Researcher: How does a nanobody hold on to a site where aromatic and aliphatic side chains lie among charged and polar groups? Burying the oily surfaces is favorable, but a polar group stripped of water needs a new partner. The target is a KTSC domain-containing protein.

Target sequence: MTLYEFNALDEMEQAEAVWDSVFIADREDSEHNILLYQRDAFYIEVYYHKEYNVIRRFRSFSSTEQLNPYLEKMKLKNKF

Starting nanobody sequence: EVQLVESGGGLVQAGGSLRLSCVASGIRLELRNIAWYRQPPGNERDWVATIWLFIIKYADSVKGRFTVSRDNAKNTLYLQMNSLEPEDTATYYCWDKRTNIWGQGTLVTVSS

A model of the two together, with the target as the first chain:
Amino acid sequence: MTLYEFNALDEMEQAEAVWDSVFIADREDSEHNILLYQRDAFYIEVYYHKEYNVIRRFRSFSSTEQLNPYLEKMKLKNKF
Amino acid sequence: EVQLVESGGGLVQAGGSLRLSCVASGIRLELRNIAWYRQPPGNERDWVATIWLFIIKYADSVKGRFTVSRDNAKNTLYLQMNSLEPEDTATYYCWDKRTNIWGQGTLVTVSS
């Protein structure tokens, strides 16, 4: 599956694509737990609301620059 | 440390119901891909159902009879089993895909 094909899916189809994807890492912002997955040659973030337990959106990208927040978090986890 | 502890198994007559529980520690179940598996006596583990976030999938053999639910406040996953058949006799396990950790299992025996 290409990034373009993923972005053309509806929300349930996107969730099914993530179901088969490889979990990489997580992070959070003020409202969400953000789960990072890898599928084929691209990455998918799942924004899962902390309070209401719903998927708010998917964010997909292929650039490795967008992985930086996760790499820093992984370094901190390994220290503890 | 991640731990999963199943409970609620027992002896029940065919047509009966049971509710299994899986209590987790060391992880937040609401963020995980968690599955129920069962191992019939003398057989391999068979997939029963999986929950990821709010998406739930069932094996064809249990659709319409079994229901998965989750209580996030109690960090507990449930398997409601209705219309039980002798073929449902098994040890039931919960499994966290991310860590590949299994619970100890809970035995369900369905008598005819």

Modeller: The structures and binding effects here are all computed, and would need experiments to confirm them. Numbering is sequential along each chain, with no antibody scheme. Each variant is compared with the baseline, the best design up to that point.

Researcher: The binder's Lys57, in CDR2, forms a salt bridge with target Glu16 and rests against Trp19 on the same helix. Does K57D improve recognition of the target?

Modeller: No, predicted recognition is far worse, so Lys57 stays. The variant cannot be placed reliably on the target. Aspartate would probably repel Glu16, and it lacks lysine's long carbon chain for covering Trp19.

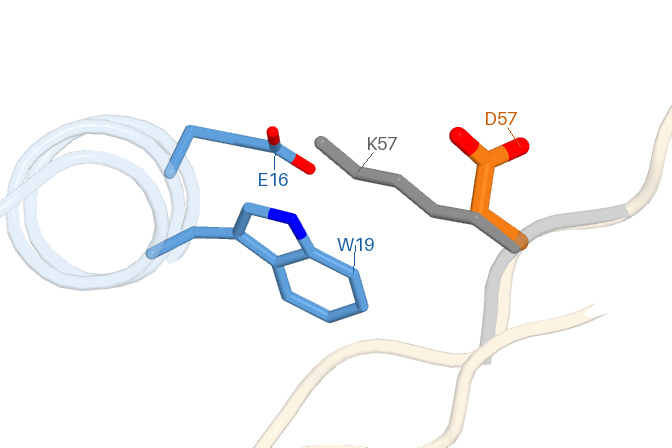
K57D overlaid on the earlier pose near target Glu16 and Trp19, with the old side chain gray, the new one orange and target residues blue. These views use one predicted model apiece and draw its polar contacts as dashes; the text follows the consensus of the predictions, so the two can differ.

Researcher: Binder Trp52 contacts target Ala15, Val18, Trp19, Tyr37 and Val46, with a hydrogen bond to Tyr37. In CDR3, Arg98 meets target Phe23 and pairs with Asp26. What is the expected effect of W52M with R98Y?

Modeller: They are expected to diminish binding greatly, and both are dropped. No trustworthy arrangement of the complex emerges. Losing the broad indole ring, the salt bridge or both could be responsible.

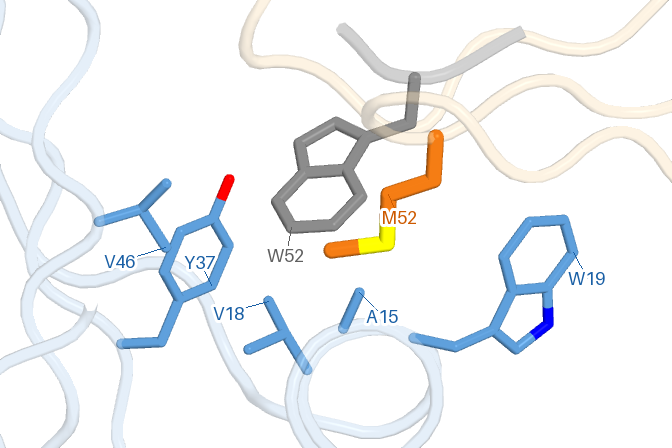
W52M with target Ala15, Val18, Trp19, Tyr37 and Val46.

Researcher: The binder's Asn33, in CDR1, only grazes target Trp19. Where does N33Q stand relative to the baseline?

Modeller: Ahead in predicted binding, so it becomes the baseline. Gln33 lies against Trp19 and hydrogen-bonds to its backbone, although binder Trp52 loses contact with target Val46. The extra methylene probably supplies the reach that asparagine lacks.

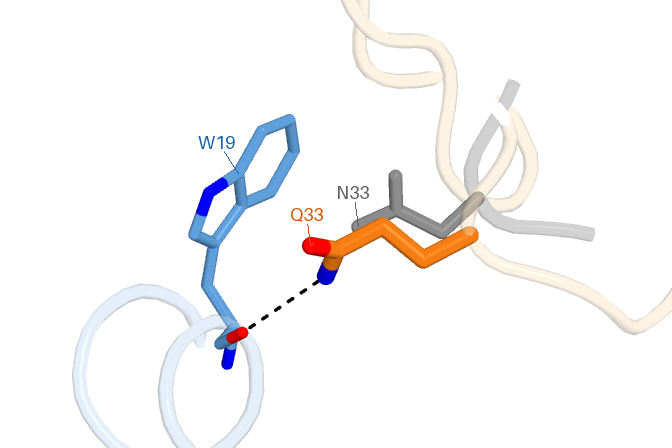
N33Q beside target Trp19.

Researcher: Lys97, in the binder's CDR3, also hydrogen-bonds to the backbone of target Trp19. Does K97R improve binding?

Modeller: No, it is predicted to be roughly neutral, and lysine stays. Arginine bonds to the backbones of target Trp19, Asp20 and Ser21 and leans on Asp20. The added bonds may only repay the cost of displacing water.

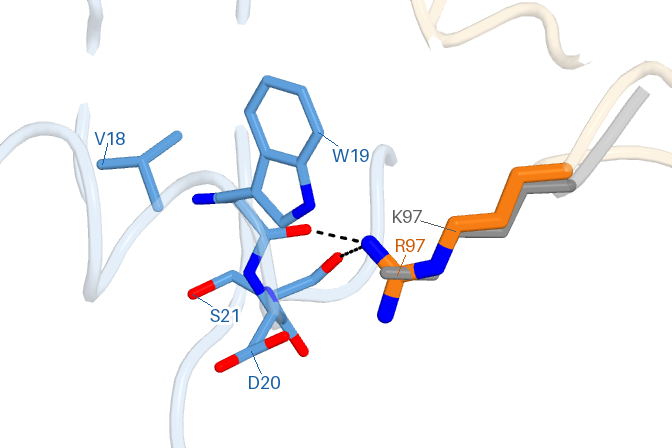
K97R with target Val18, Trp19, Asp20 and Ser21.

Researcher: Binder Leu53, in CDR2, nestles among target Leu35, Tyr48 and Ile55. Does L53W confer better recognition?

Modeller: No, modelled recognition worsens sharply, and leucine is kept. The variant has no dependable pose from which to read contacts, but tryptophan is plausibly too bulky for this spot on the target's strands.

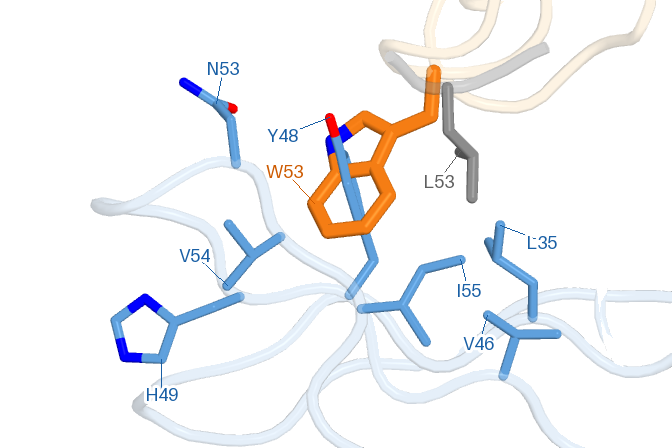
L53W overlaid on the earlier pose, near target Leu35, Val46, Tyr48 and Ile55.

Researcher: Next along CDR2, Phe54 touches target Ile55 in the current baseline. What should F54N do to binding?

Modeller: It is expected to enhance binding, and joins Gln33 in the baseline. Asn54 contacts target Tyr48 and hydrogen-bonds to the backbone of target Asn53, while binder Trp52 gains target Ile55. A small amide may suit this target loop better than a phenyl ring does.

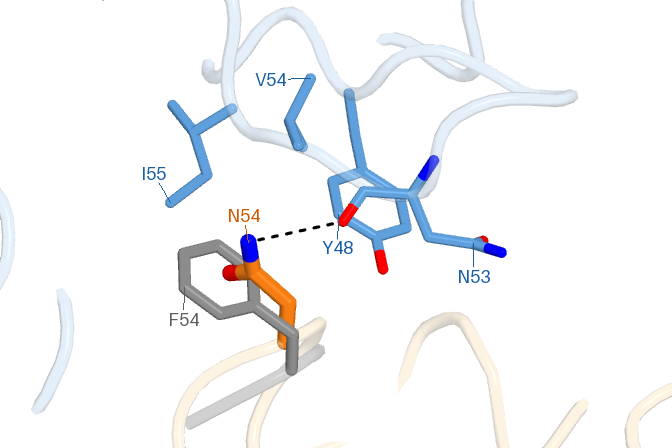
F54N with target Tyr48, Asn53, Val54 and Ile55.

Researcher: Binder Lys97 still bonds to the backbone of target Trp19. Where does K97R stand against this new baseline?

Modeller: Level with it in the predictions, so it is not adopted. Arginine again adds backbone bonds to target Asp20 and Ser21, a reminder that more hydrogen bonds need not mean stronger predicted binding.

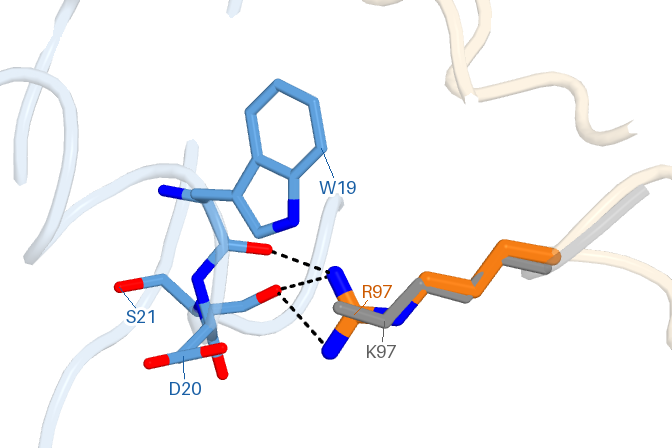
K97R beside target Trp19, Asp20 and Ser21.

Researcher: Glu30, in CDR1, just brushes the target's Asn33. Does E30G improve binding when K97R also replaces the lysine bonded to target Trp19?

Modeller: No, the computed effect is about neutral, and neither is kept. Gly30 skims target Tyr48, and Arg97 bonds only to Trp19. Binder Leu31 trades target Leu35 for Tyr48, and binder Asn54 loses its backbone bond. The glutamate seems to contribute little here.

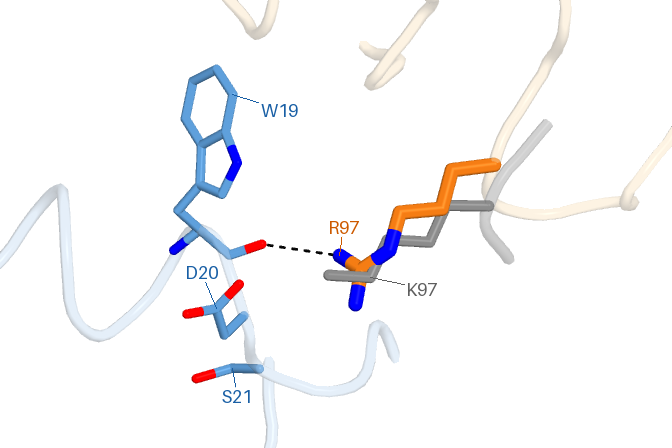
K97R in the paired variant, with target Trp19, Asp20 and Ser21.

Researcher: Binder Trp52 now spans target Ala15, Val18, Trp19, Tyr37 and Ile55. Does W52S improve recognition?

Modeller: No, predicted recognition falls steeply, so tryptophan stays. Serine touches only Trp19, the hydrogen bond to Tyr37 disappears, and binder Gln33 no longer lies against Trp19. So small a side chain presumably cannot bridge the target's helix and strands.

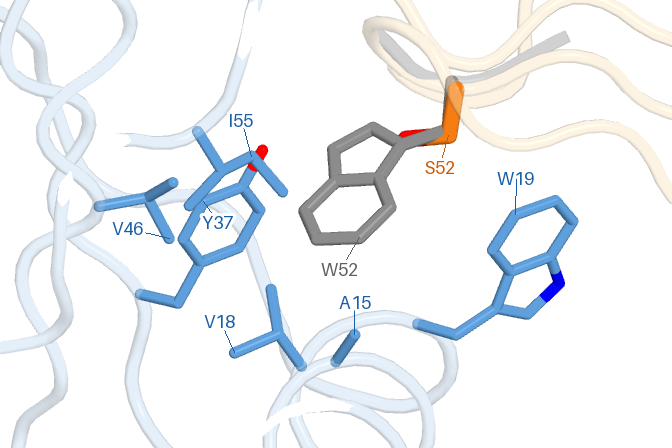
W52S with target Ala15, Val18, Trp19, Tyr37, Val46 and Ile55.

Researcher: What is the expected effect of W52R, which puts a long, charged side chain among those same target residues?

Modeller: Binding is expected to diminish greatly, and the baseline holds. Arg52 contacts target Trp19 and Tyr37 and bonds to the backbones of Trp19 and Ser21. However, the nanobody shifts, separating its Gln33 from Trp19 and its Leu53 from target Leu35. Length and hydrogen bonding apparently cannot replace a flat, largely nonpolar ring.

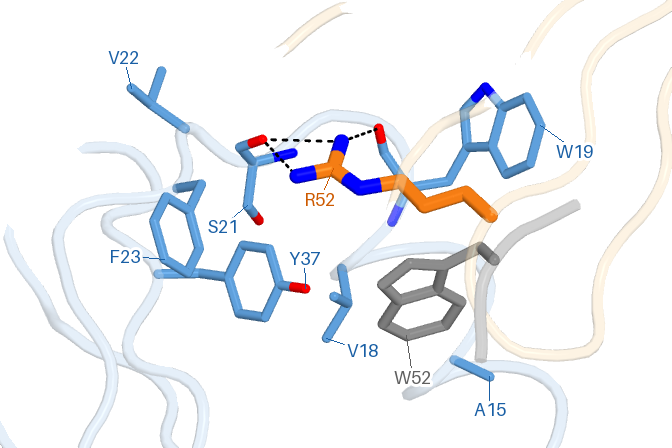
W52R with target Ala15, Val18, Trp19, Ser21 and Tyr37.

Researcher: Leu31, in CDR1, rests on the target's strand residues Asn33 and Leu35. How does L31F compare with the baseline?

Modeller: It falls behind in predicted binding and is set aside. Phenylalanine keeps the same partners, but binder Asn54 and Arg98 lose their bonds to the backbones of target Asn53 and Phe23. The larger ring may nudge the other loops out of position.

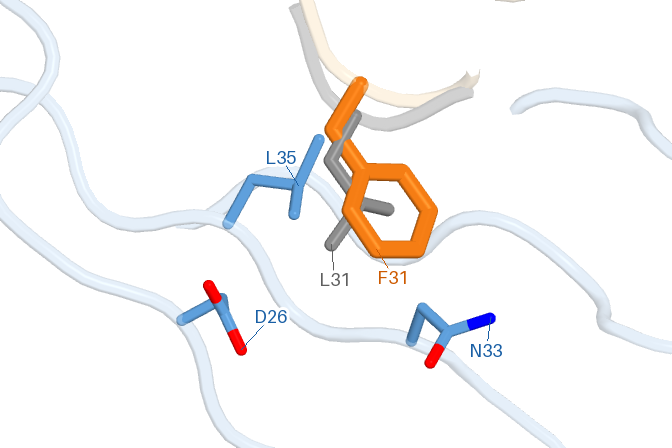
L31F with target Asp26, Asn33 and Leu35.

Researcher: K97E reverses the charge of the binder lysine bonded to target Trp19. Does it improve binding?

Modeller: No, predicted binding is about the same, and Lys97 remains. Glutamate finds no lasting partner. Among other rearrangements, binder Arg70 and Asn72 gain hydrogen bonds to target Tyr48 and Asn53. The lysine's bond may be worth little, or these gains may offset its loss.

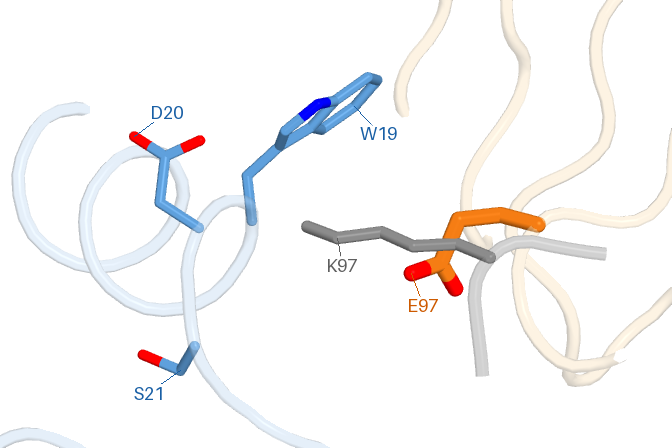
K97E near target Trp19, Asp20 and Ser21.

Researcher: L53A trims the binder leucine that meets target Leu35, Tyr48 and Ile55. Is recognition improved?

Modeller: No, it is modelled as much worse, and the mutation is discarded. Alanine still touches Tyr48 and Ile55 but falls short of Leu35. Binder Trp52 and Gln33 also lose their hydrogen bonds to the target, suggesting that underfilling this spot unsettles the wider interface.

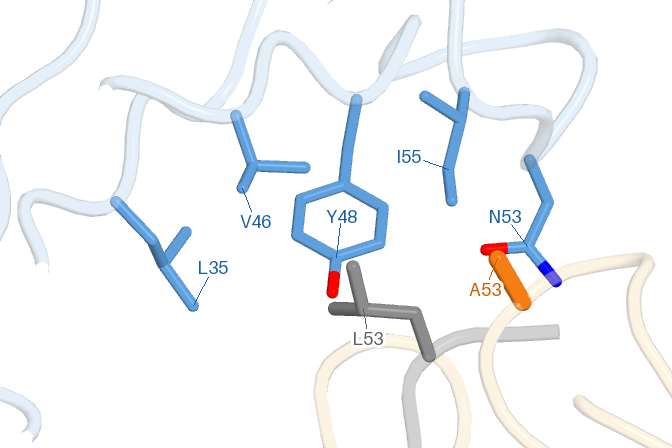
L53A with target Leu35, Val46, Tyr48, Asn53 and Ile55.

Researcher: Back at binder Leu31, against target Asn33 and Leu35, what effect is expected from L31T?

Modeller: Essentially no effect on predicted binding, so leucine stays. Threonine keeps both contacts, and binder Glu30 gains a hydrogen bond to target Asn33, while binder Arg98 loses one to target Phe23. This partly polar patch seems to accept a smaller, more polar residue.

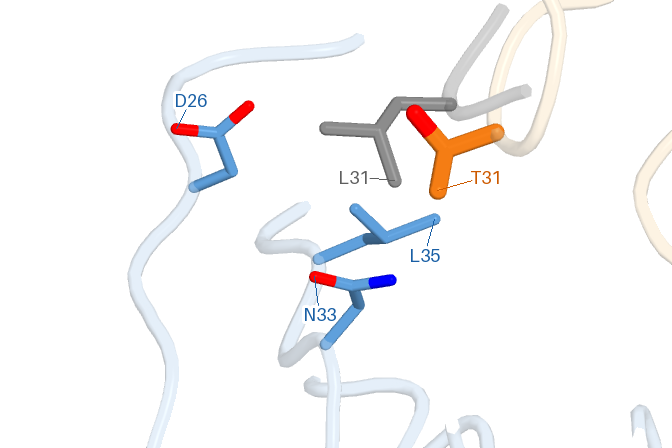
L31T with target Asp26, Asn33 and Leu35.

Researcher: L53V shortens by one carbon the binder side chain lying on target Leu35, Tyr48 and Ile55. Where does this variant stand?

Modeller: Behind the baseline in computed binding, though less severely than alanine, and it is not kept. Valine also retains Tyr48 and Ile55 while missing Leu35. With tryptophan disfavored too, leucine appears to offer enough reach without excess bulk.

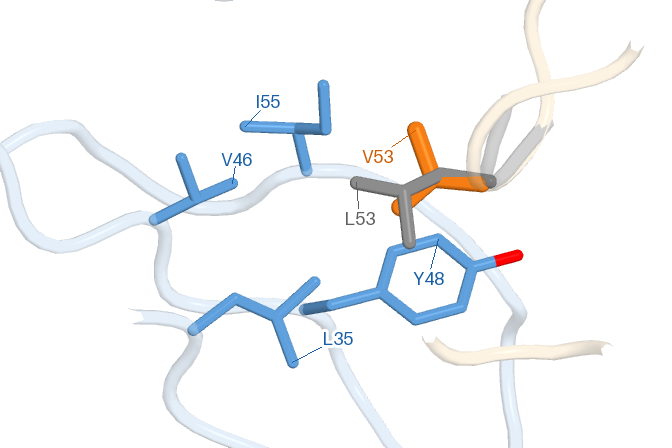
L53V with target Leu35, Val46, Tyr48 and Ile55.

Researcher: Binder Gln33 touches and hydrogen-bonds to target Trp19, while binder Asn54 engages target Tyr48 and Asn53. Does Q33N with N54Y improve binding?

Modeller: No, the pair makes predicted binding far worse, and both are rejected. The shorter amide hardly reaches Trp19, and Tyr54 lies on target Val54 and Ile55 without the backbone bond. One mutation undoes an earlier gain and the other restores an aromatic ring, so both may contribute.

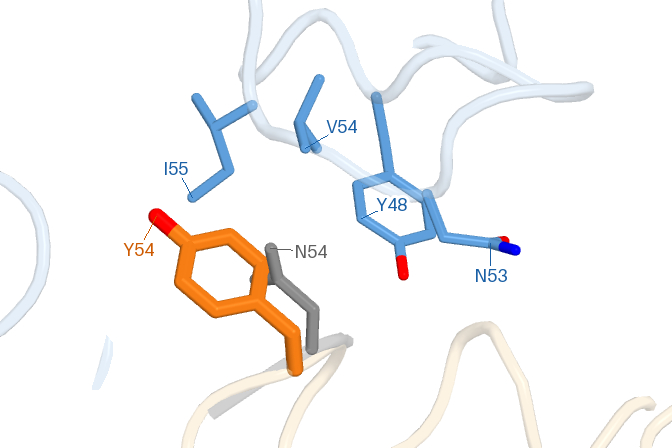
N54Y with target Tyr48, Asn53, Val54 and Ile55.

Researcher: The binder's Gln33 in CDR1 and Thr50 in CDR2 both contact target Trp19. Do Q33W and T50M together confer improved recognition?

Modeller: Yes, predicted recognition improves, and both enter the baseline. Trp33 and Met50 each press against Trp19. Binder Trp52, Asn54 and Ile55 gain target Val46, Val54 and Met12, respectively. Fuller nonpolar cover of Trp19 may outweigh the backbone hydrogen bonds lost from binder positions 33, 54 and 98, though neither mutation can be credited alone.

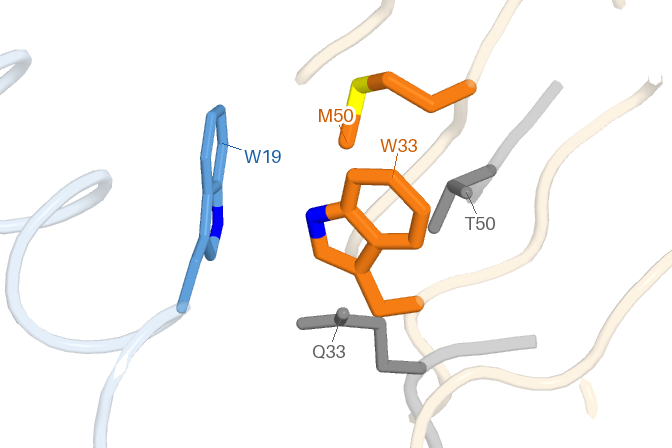
Q33W and T50M beside target Trp19.

Researcher: In this baseline, binder Arg98 simply lies against target Phe23. What is R98W expected to do?

Modeller: It is expected to diminish binding, so arginine stays. Tryptophan contacts target Phe23 and Tyr37 and bonds to the backbone of Ser21, but binder Asn54 loses target Val54, and the two chains' Ile55 residues part. Accommodating the ring in CDR3 may cost packing in CDR2.

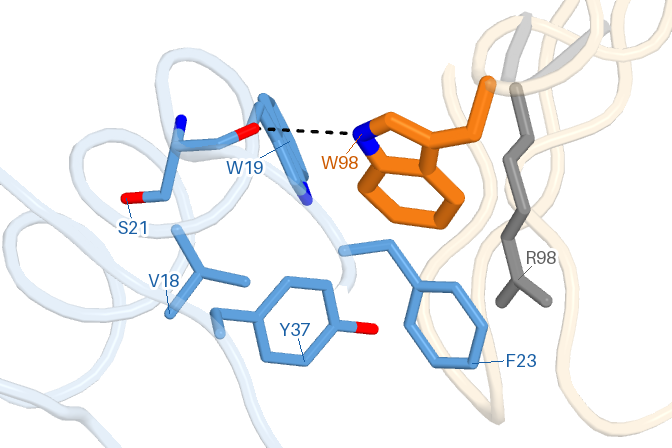
R98W with target Val18, Trp19, Ser21, Phe23 and Tyr37.

Researcher: Binder Glu30 has glancing contact with target Asn33, Tyr48 and Asn53, and binder Lys97 keeps its bond to target Trp19. Where does E30Q with K97S stand?

Modeller: Far behind the baseline in predicted binding, so neither is carried forward. Gln30 skims Tyr48 and Asn53, Ser97 has no stable partner, and binder Leu31 moves from target Leu35 to Tyr48. The contacts do not explain so large a drop, since other mutations at both positions are about neutral on earlier baselines.

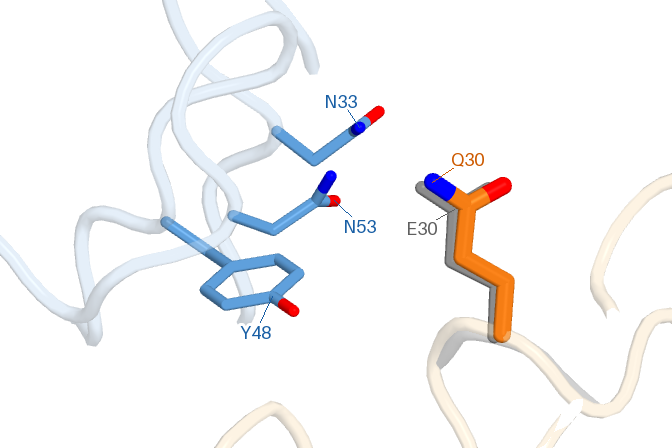
E30Q with target Asn33, Tyr48 and Asn53.

Researcher: Which design is best overall?

Modeller: The one carrying N33W, T50M and F54N relative to the start. Its predicted binding is far better than the starting nanobody's, and its interface is modelled with confidence.

Final sequence: EVQLVESGGGLVQAGGSLRLSCVASGIRLELRWIAWYRQPPGNERDWVAMIWLNIIKYADSVKGRFTVSRDNAKNTLYLQMNSLEPEDTATYYCWDKRTNIWGQGTLVTVSS

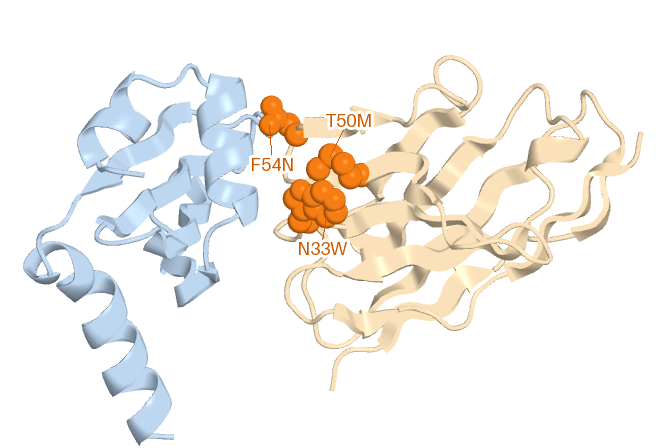
The whole final complex, with the target pale blue, the binder pale orange and the side chains that differ from the start as orange spheres.

Researcher: What does this target want from a binder?

Modeller: The predictions favor an interface built on CDR2. Binder Trp52 spans the target's helix and strands and hydrogen-bonds to Tyr37, binder Leu53 fits among target Leu35, Tyr48 and Ile55, and binder Lys57 offers a positive charge to target Glu16. Around that core, they favor tryptophan at binder position 33 together with methionine at 50 to cover target Trp19, and a small amide over an aromatic ring at 54.

On the binder, they argue against serine or arginine at 52, shrinking or enlarging Leu53, an acid at 57, phenylalanine at 31 and tryptophan at 98. Position 31 tolerates threonine and 97 accepts either charge, although E30Q with K97S is a pairing to avoid. Overall, the predictions reward well-fitted nonpolar packing more consistently than extra hydrogen bonds.